Side-chain replacements in a minibinder against a Fis family regulator

The starting design is a 65-residue minibinder that sets a helix and the edge of a β-sheet against its target, a Fis family transcriptional regulator from Cocleimonas. The structures here are models, and every effect on binding is a prediction from evaluating them, not a measurement.

Target sequence: MKRNQKKIESSIVIALTDVCETLKEKYTGFLWLTHFVDYANFPQSLKLVFVFDTKISLENAMNDDLFKTIFVLTESRLKRESVTVKRIDKAVYFDTEEMGADVDNMKWCRKYS

Starting binder sequence: MLAAMIRIARRIRRFLLRERDRRPATADVDGNTFQLRPEADGYIVEGDFREDDDTPDLRFWIGAR

Computed backbone of the complex, before any changes:
């Protein structure tokens, strides 16, 4: 599982680098993203977290087609690296860096544990 | 789990933004040491949960700003 894991990991990172750069150009408040995966249950375990600077900037992005953009872009870039995720909408989560406002992903993301 | 993982990733990202000129190989967060490996425009981060088992390490990628 180690060598195949590393190839899959590299493919995911290549795709997500492109997604990250694209979102930074399109949405002013987008800061960073990260992913989590349990390779024992890949690709179903893949989780992607998109982090914005403030709740307001995330809300503005949502009003500027953020969900559709992320779903289409991320699925496309992963597929270009031979990674297919059947339910990309289940893999996408959002967060913010805003202090004093604990923006969890209640209305934008899948619920966590 | 996910909230805790995001919190760890956020702290490591803040460390990397401050220390990236030194090209650090590790980061210490909440008493745990994480290994850092540059990958593309970000870092692969591996945590050590191995105190007393063979459970896979916590492993994730942080995209650069």
């Amino acid at each position: 599982m180690k060598r195949n894991q590393k190839k899959i990991e590299s493919s995911i990172v290549i795709a997500l680098t492109d997604v990250c750069e694209t979102l930074k150009e399109k949405y002013t408040g987008f800061l960073w993203l990260t992913h989590f995966v349990d390779y024992a249950n890949f690709p179903q375990s893949l989780k992607l977290v998109f982090v914005f600077d403030t709740k307001i900037s995330l809300e503005n992005a949502m009003n500027d087609d953020l969900f559709k953009t992320i779903f289409v872009l991320t699925e496309s870039r992963l597929k270009r690296e031979s990674v297919t995720v059947k339910r990309i909408d289940k893999a996408v989560y959002f967060d913010t860096e805003e202090m004093g406002a604990d923006v969890d992903n209640m209305k934008w993301c899948r619920k966590y544990s | 789990m996910l909230a805790a993982m995001i919190r760890i990733a956020r702290r490591i990202r803040r460390f990397l933004l401050r220390e990236r000129d030194r090209r650090p190989a590790t980061a210490d967060v909440d008493g745990n040491t994480f290994q850092l490996r540059p990958e593309a425009d970000g870092y692969i981060v591996e945590g050590d949960f191995r105190e007393d088992d063979d459970t896979p390490d916590l492993r994730f990628w942080i995209g650069a700003r």

The binder's helix lies across the target's sheet, with L2, M5 and I6 around target F36 and with A9, R10 and R13 against target W32. Binder R10 and R14 form salt bridges to the target's acidic D95/E97 patch. The binder's fourth strand makes backbone hydrogen bonds to target L33 and T34, and its W61 reaches the target helix at V13, L16 and T17. Every replacement below is in the binder, and each variant is built on the running best and compared with it.

I6V shortens a helix residue that rests against target F36 and V49. Computed binding is about unchanged, so I6 stays. Valine reaches both partners, which suggests that isoleucine's extra carbon contributes little.

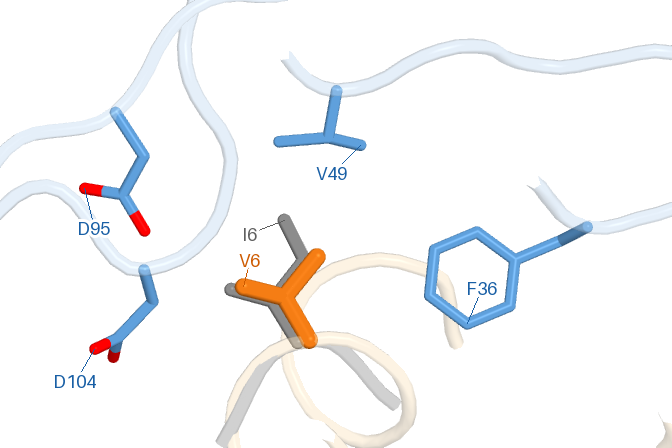
I6V near target F36 and V49, with the old side chain in gray, the new one in orange and target residues in blue. In every panel, a dashed line is a polar contact in that particular model; the text goes by what most predictions agree on, which may be fewer bonds.

M5R/D41E changes a methionine lying on target F36 and a loop aspartate that touches target T17, close to the like charge of target E21. The variant ranks better and becomes the running best. Both new residues keep the same neighbors, including that acid, while binder I6 loses touch with F36. Arginine can lay its charged end over an aromatic ring, which may help, but neither replacement can be credited alone.

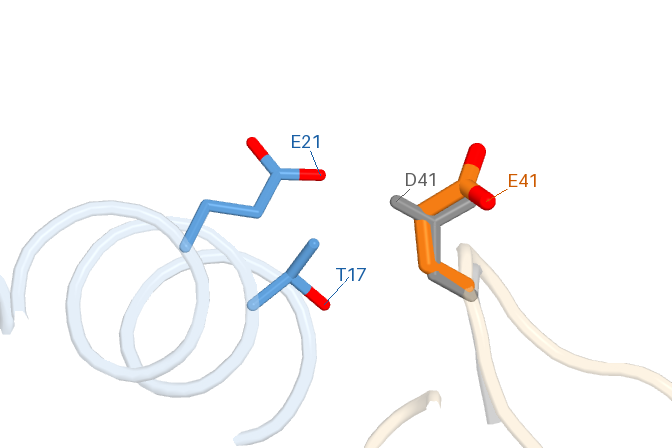
D41E with target T17 and E21.

R7A removes a helix arginine with no lasting target contact. It is computed to be favorable and is carried forward. Alanine makes no contact either, and binder E41 no longer sits close to target E21. Alanine suits helices, and this one is crowded with arginines, but the contacts give no clear explanation.

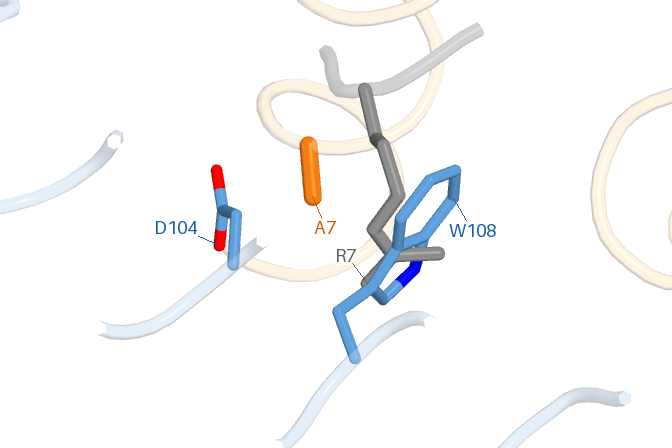
R7A with target D104 and W108.

R5L/R11E/R14E replaces three helix arginines: R5 on target F36, R11 with no steady partner, and R14, which pairs with target E97. Computed binding drops sharply. L5 still meets F36 and E11 has no partner, but E14 now puts a negative charge beside E97. Turning a salt bridge into a repulsion is a likely cost, though the other replacements may share the blame.

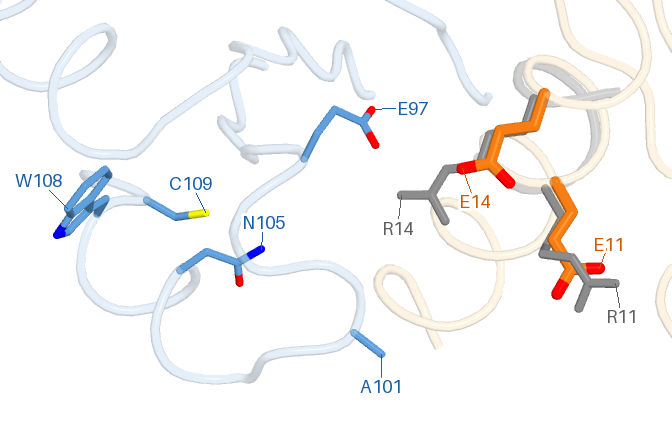
R14E and R11E with target E97, N105 and W108.

In A4G/R14L/R59A, the alanine has no regular target contact, R14 bridges to target E97, and R59 touches target M1 and bridges to target E9. This variant ranks worse. G4 and L14 make no steady contact, and A59 touches E9 without any charge to offer. Losing the salt bridges probably matters, and glycine may also loosen the helix.

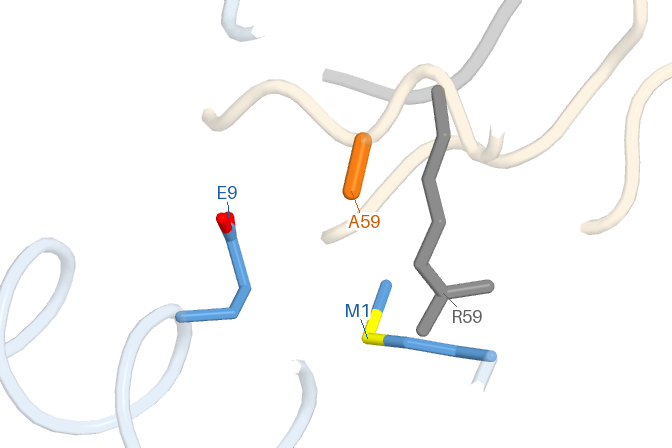
R59A with target M1 and E9.

L2I/V29Y alters a leucine nestled among target F36, K47 and Y93, along with a first-strand valine outside the interface. The pair is computed to be unfavorable. I2 keeps the same partners and Y29 finds none, so the contacts leave the result unexplained. Isoleucine's branching near the backbone could suit the helix less well, or the tyrosine could disturb the binder's own fold.

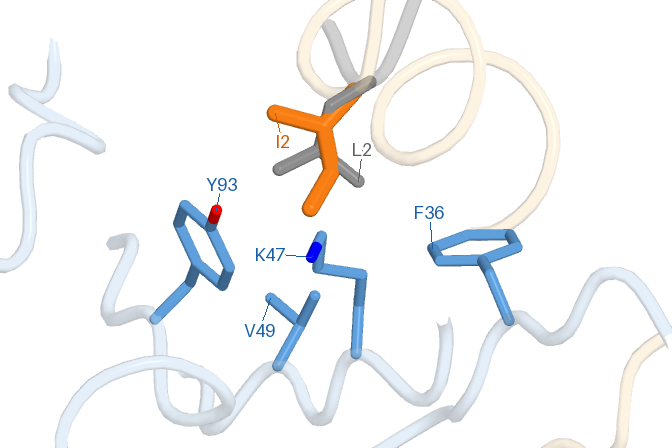
L2I among target F36, K47, V49 and Y93.

E39Y puts an aromatic ring where a second-strand glutamate only grazes target V13. Computed binding goes down. The tyrosine does lie against V13 and forms a hydrogen bond to target S10, so added contacts alone do not make a better design. They do not reveal what outweighs them here.

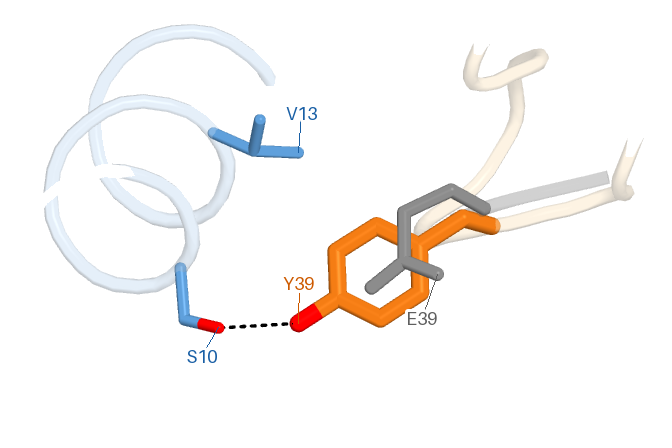
E39Y with target S10 and V13.

R11E/I62V reverses the charge of the unpartnered R11 and trims an isoleucine that at this stage just brushes target W32, L33 and T34. It ranks far worse. The new residues sit much like the old ones, although binder W61 loses target T17. This is the second large drop involving R11E, so an acid there may be unwelcome near the target's acidic patch, but its effect is not isolated.

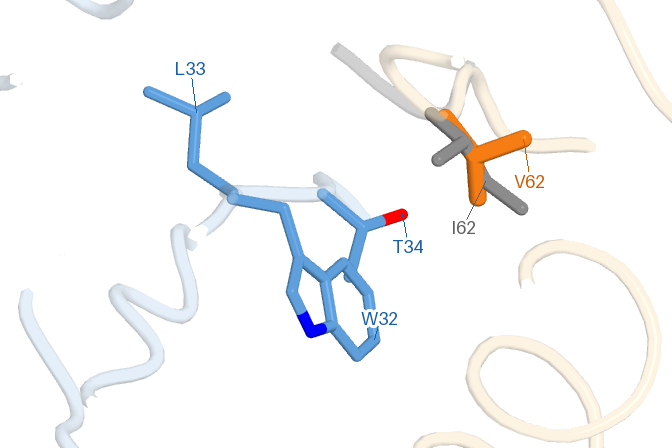
I62V with target W32, L33 and T34.

R11M/F60Y makes position 11 neutral and adds a hydroxyl to the fourth-strand phenylalanine that leans on target F36. The result is computed to be strongly unfavorable. The binder shifts on the target: Y60 meets target H35 in place of F36, and binder R59 loses its close contact with target M1 and E9. M11 has no steady partner. The hydroxyl may fit poorly in a nonpolar spot, yet this variant also lacks R11, so either replacement could be responsible.

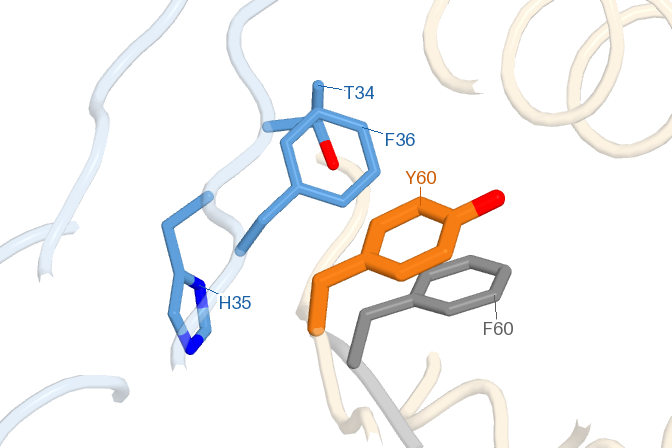
F60Y with target T34, H35 and F36.

A40L/D57H/G63Y changes a loop alanine in faint contact with target V13 and T17, an aspartate with no target partner, and a glycine whose backbone bonds to target L33. Computed binding goes up, and all three enter the running best. L40 covers V13, I14 and T17 on the target helix. Y63 keeps the backbone bond, fits against target C20, E21, K24 and W32, and forms a hydrogen bond to E21. H57 makes no steady contact. The gain plausibly comes from larger side chains covering surface that alanine and glycine left open, though the shares cannot be separated.

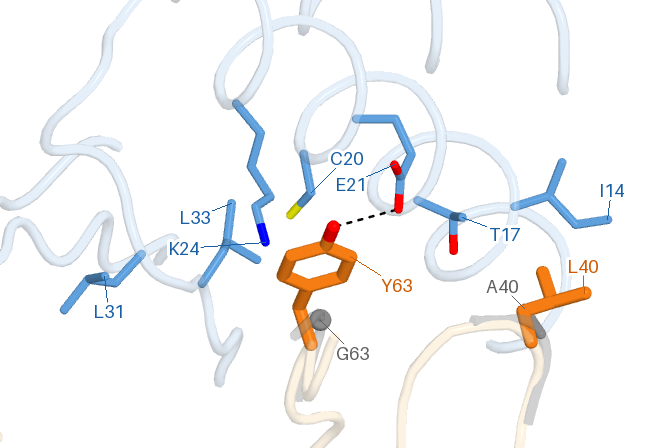
G63Y and A40L with target I14, T17, C20, E21, K24 and L33.

W61S replaces the tryptophan that sits among target V13, L16, T17 and L33. The variant ranks worse. Serine preserves the backbone bonds to target T34 and H35 and adds hydrogen bonds to H35, but it leaves the tryptophan's side-chain partners behind. Binder Y63 now reaches V13 and L16 and gives up target E21. The new polar contacts apparently cannot make up for a large ring filling a mostly nonpolar groove.

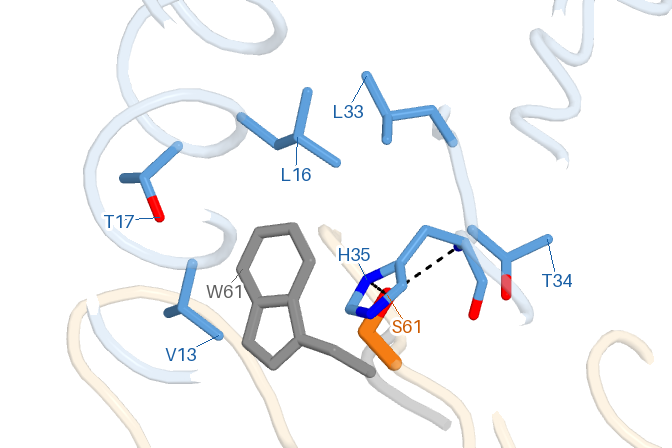
W61S with target V13, L16, T17, L33 and H35.

Y63F removes just the hydroxyl from the tyrosine that is hydrogen-bonded to target E21. Computed binding falls. Phenylalanine lies against target C20, K24 and L33 and keeps the backbone bond, but its contacts with E21 and target W32 are gone. That points to the hydroxyl as a useful part of this side chain.

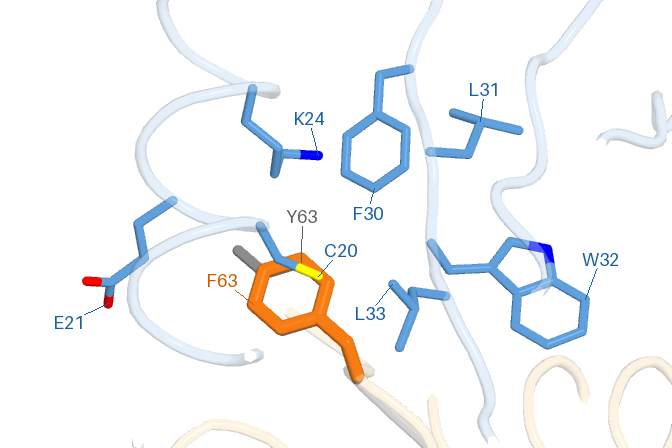
Y63F with target C20, E21, K24, W32 and L33.

R37S shortens a second-strand arginine that bridged to target E9 in the starting design and now only skims it. The variant ranks far worse, and the model cannot place it on the target with confidence, so there are no reliable new contacts to read. The arginine may supply useful charge near E9 or support the binder's sheet; its light contact does not explain so large a loss.

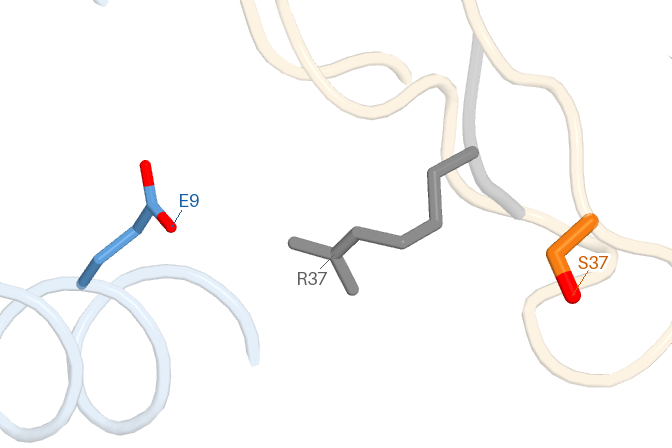
R37S near target E9, with the variant laid onto the earlier design's pose.

R5Y exchanges the arginine on target F36 for an aromatic residue. Computed binding goes down steeply. Tyrosine still touches F36, while binder Y63 loses target W32. Methionine, arginine, leucine and tyrosine all reach F36 from here, so contact alone does not distinguish them. Arginine's charge or flexibility may be what helps, which would also fit the earlier variants at this position.

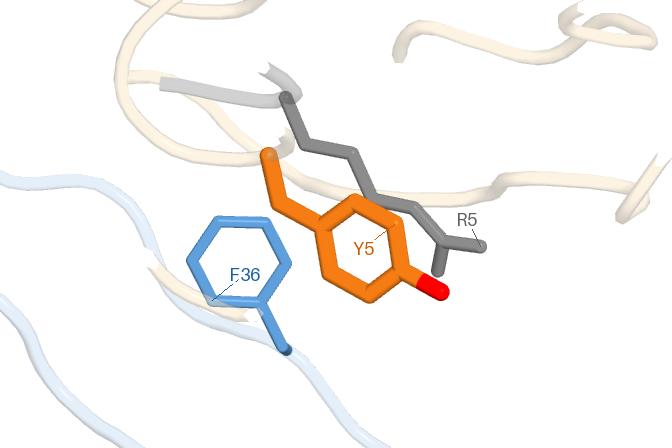
R5Y with target F36.

Y63W enlarges the ring that rests against target C20, E21, K24 and W32. It is computed to be unfavorable. Tryptophan keeps the first three and trades W32 for target F30, but makes no hydrogen bond to E21. Binder L40 also loses target T17. As with phenylalanine, the likely lesson is that an aromatic ring does not fully replace tyrosine's fit and hydroxyl.

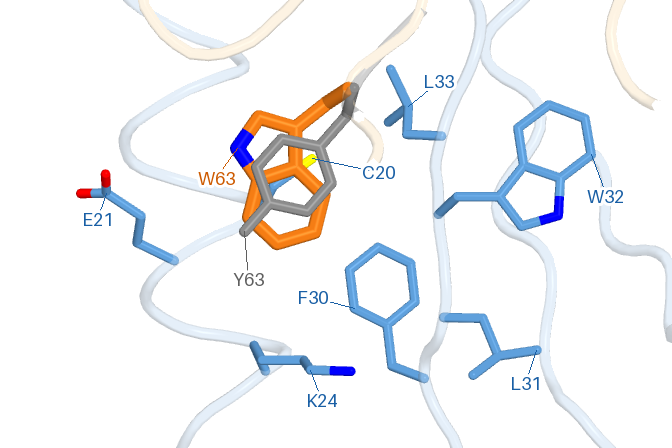
Y63W with target C20, E21, K24, F30 and W32.

D21R/N32V/I62V combines replacements at two binder positions outside the interface with a trim of I62, which now lies against target W32. It ranks worse. V62 still meets W32, and binder R21 and V32 stay out of contact, so the interface offers no evident cause. Both variants containing I62V lose ground, but each carries other replacements.

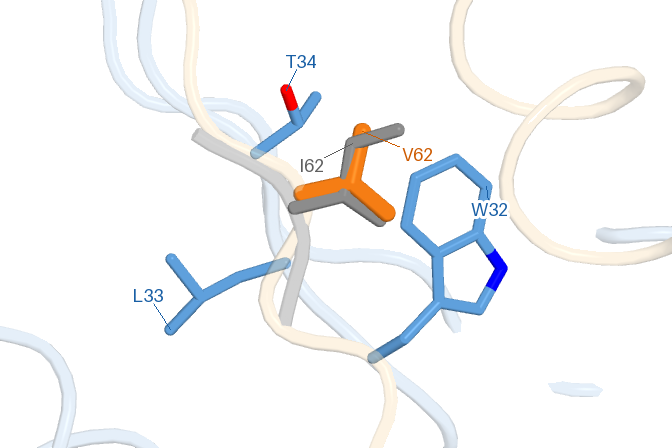
I62V with target W32, L33 and T34.

A9R puts a long, charged side chain where the binder helix lies close to target W32 and T34. The replacement is computed to be highly unfavorable. Arginine keeps those neighbors, reaches target F36, and forms hydrogen bonds to target T34 and the backbone of H35. Meanwhile binder F60 loses F36, W61 loses target L16, and I44 loses target E9. The arginine seems to crowd a tight spot and disturb the packing around it.

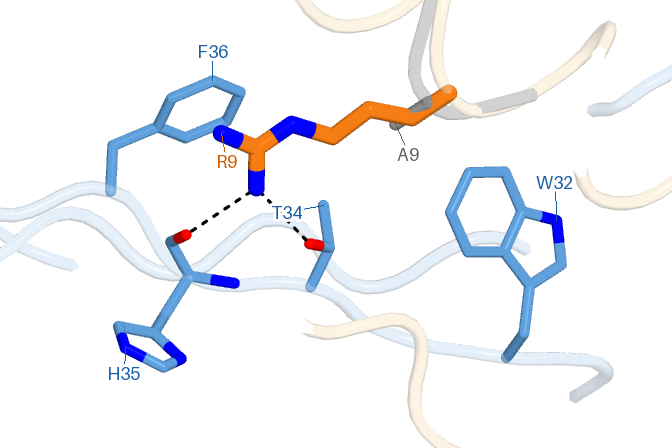
A9R with target W32, T34, H35 and F36.

L40V/W61S shrinks two residues that cover the target helix, the leucine at V13, I14 and T17 and the tryptophan at V13, L16 and T17. Computed binding falls a long way. V40 makes no steady contact, S61 holds on only through backbone bonds, and binder Y63 again trades target E21 for the vacated surface. The drop exceeds that for W61S alone, suggesting that leucine's reach matters, at least once the tryptophan is gone.

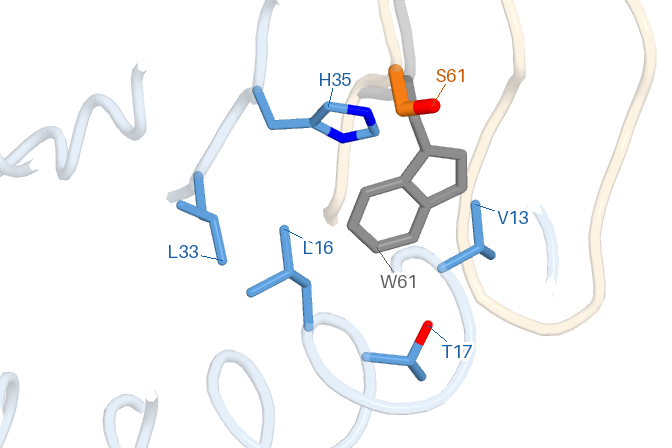
W61S with target V13, L16, T17, L33 and H35.

The best design overall is M5R/R7A/A40L/D41E/D57H/G63Y. It ranks far better than the start, and its interface is predicted with confidence.

Final binder sequence: MLAARIAIARRIRRFLLRERDRRPATADVDGNTFQLRPELEGYIVEGDFREDDDTPHLRFWIYAR

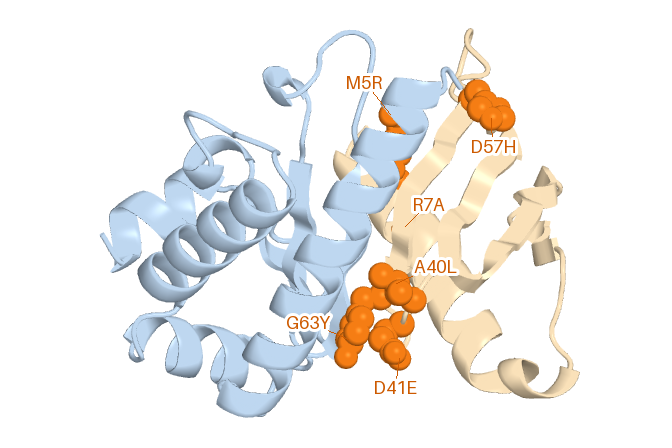
The final complex, with the target in pale blue, the binder in pale orange and side chains that differ from the start as orange spheres.

For this target, the predictions favor a binder strand bonded to the backbone of target L33 to H35, with large side chains covering the neighboring target helix. That means tryptophan at binder position 61, tyrosine at 63 with its hydroxyl on target E21, and probably leucine at 40. Against the target's sheet, they favor a small residue at binder position 9 and arginine over tyrosine at 5, with L2 and F60 retained beside target F36. Either isoleucine or valine serves at position 6.

The predictions also favor keeping positive charge near the target's acids: binder R10 and R14 at D95/E97, and R37 and R59 near E9, though only R37 is tested alone. Binder R11 is prudent to keep despite having no steady contact, whereas R7 is better as alanine. The changes they discourage are putting acids on the binder helix near E97, shrinking the side chains that cover the target helix, and adding bulk at position 9 or 39, even when it brings new hydrogen bonds.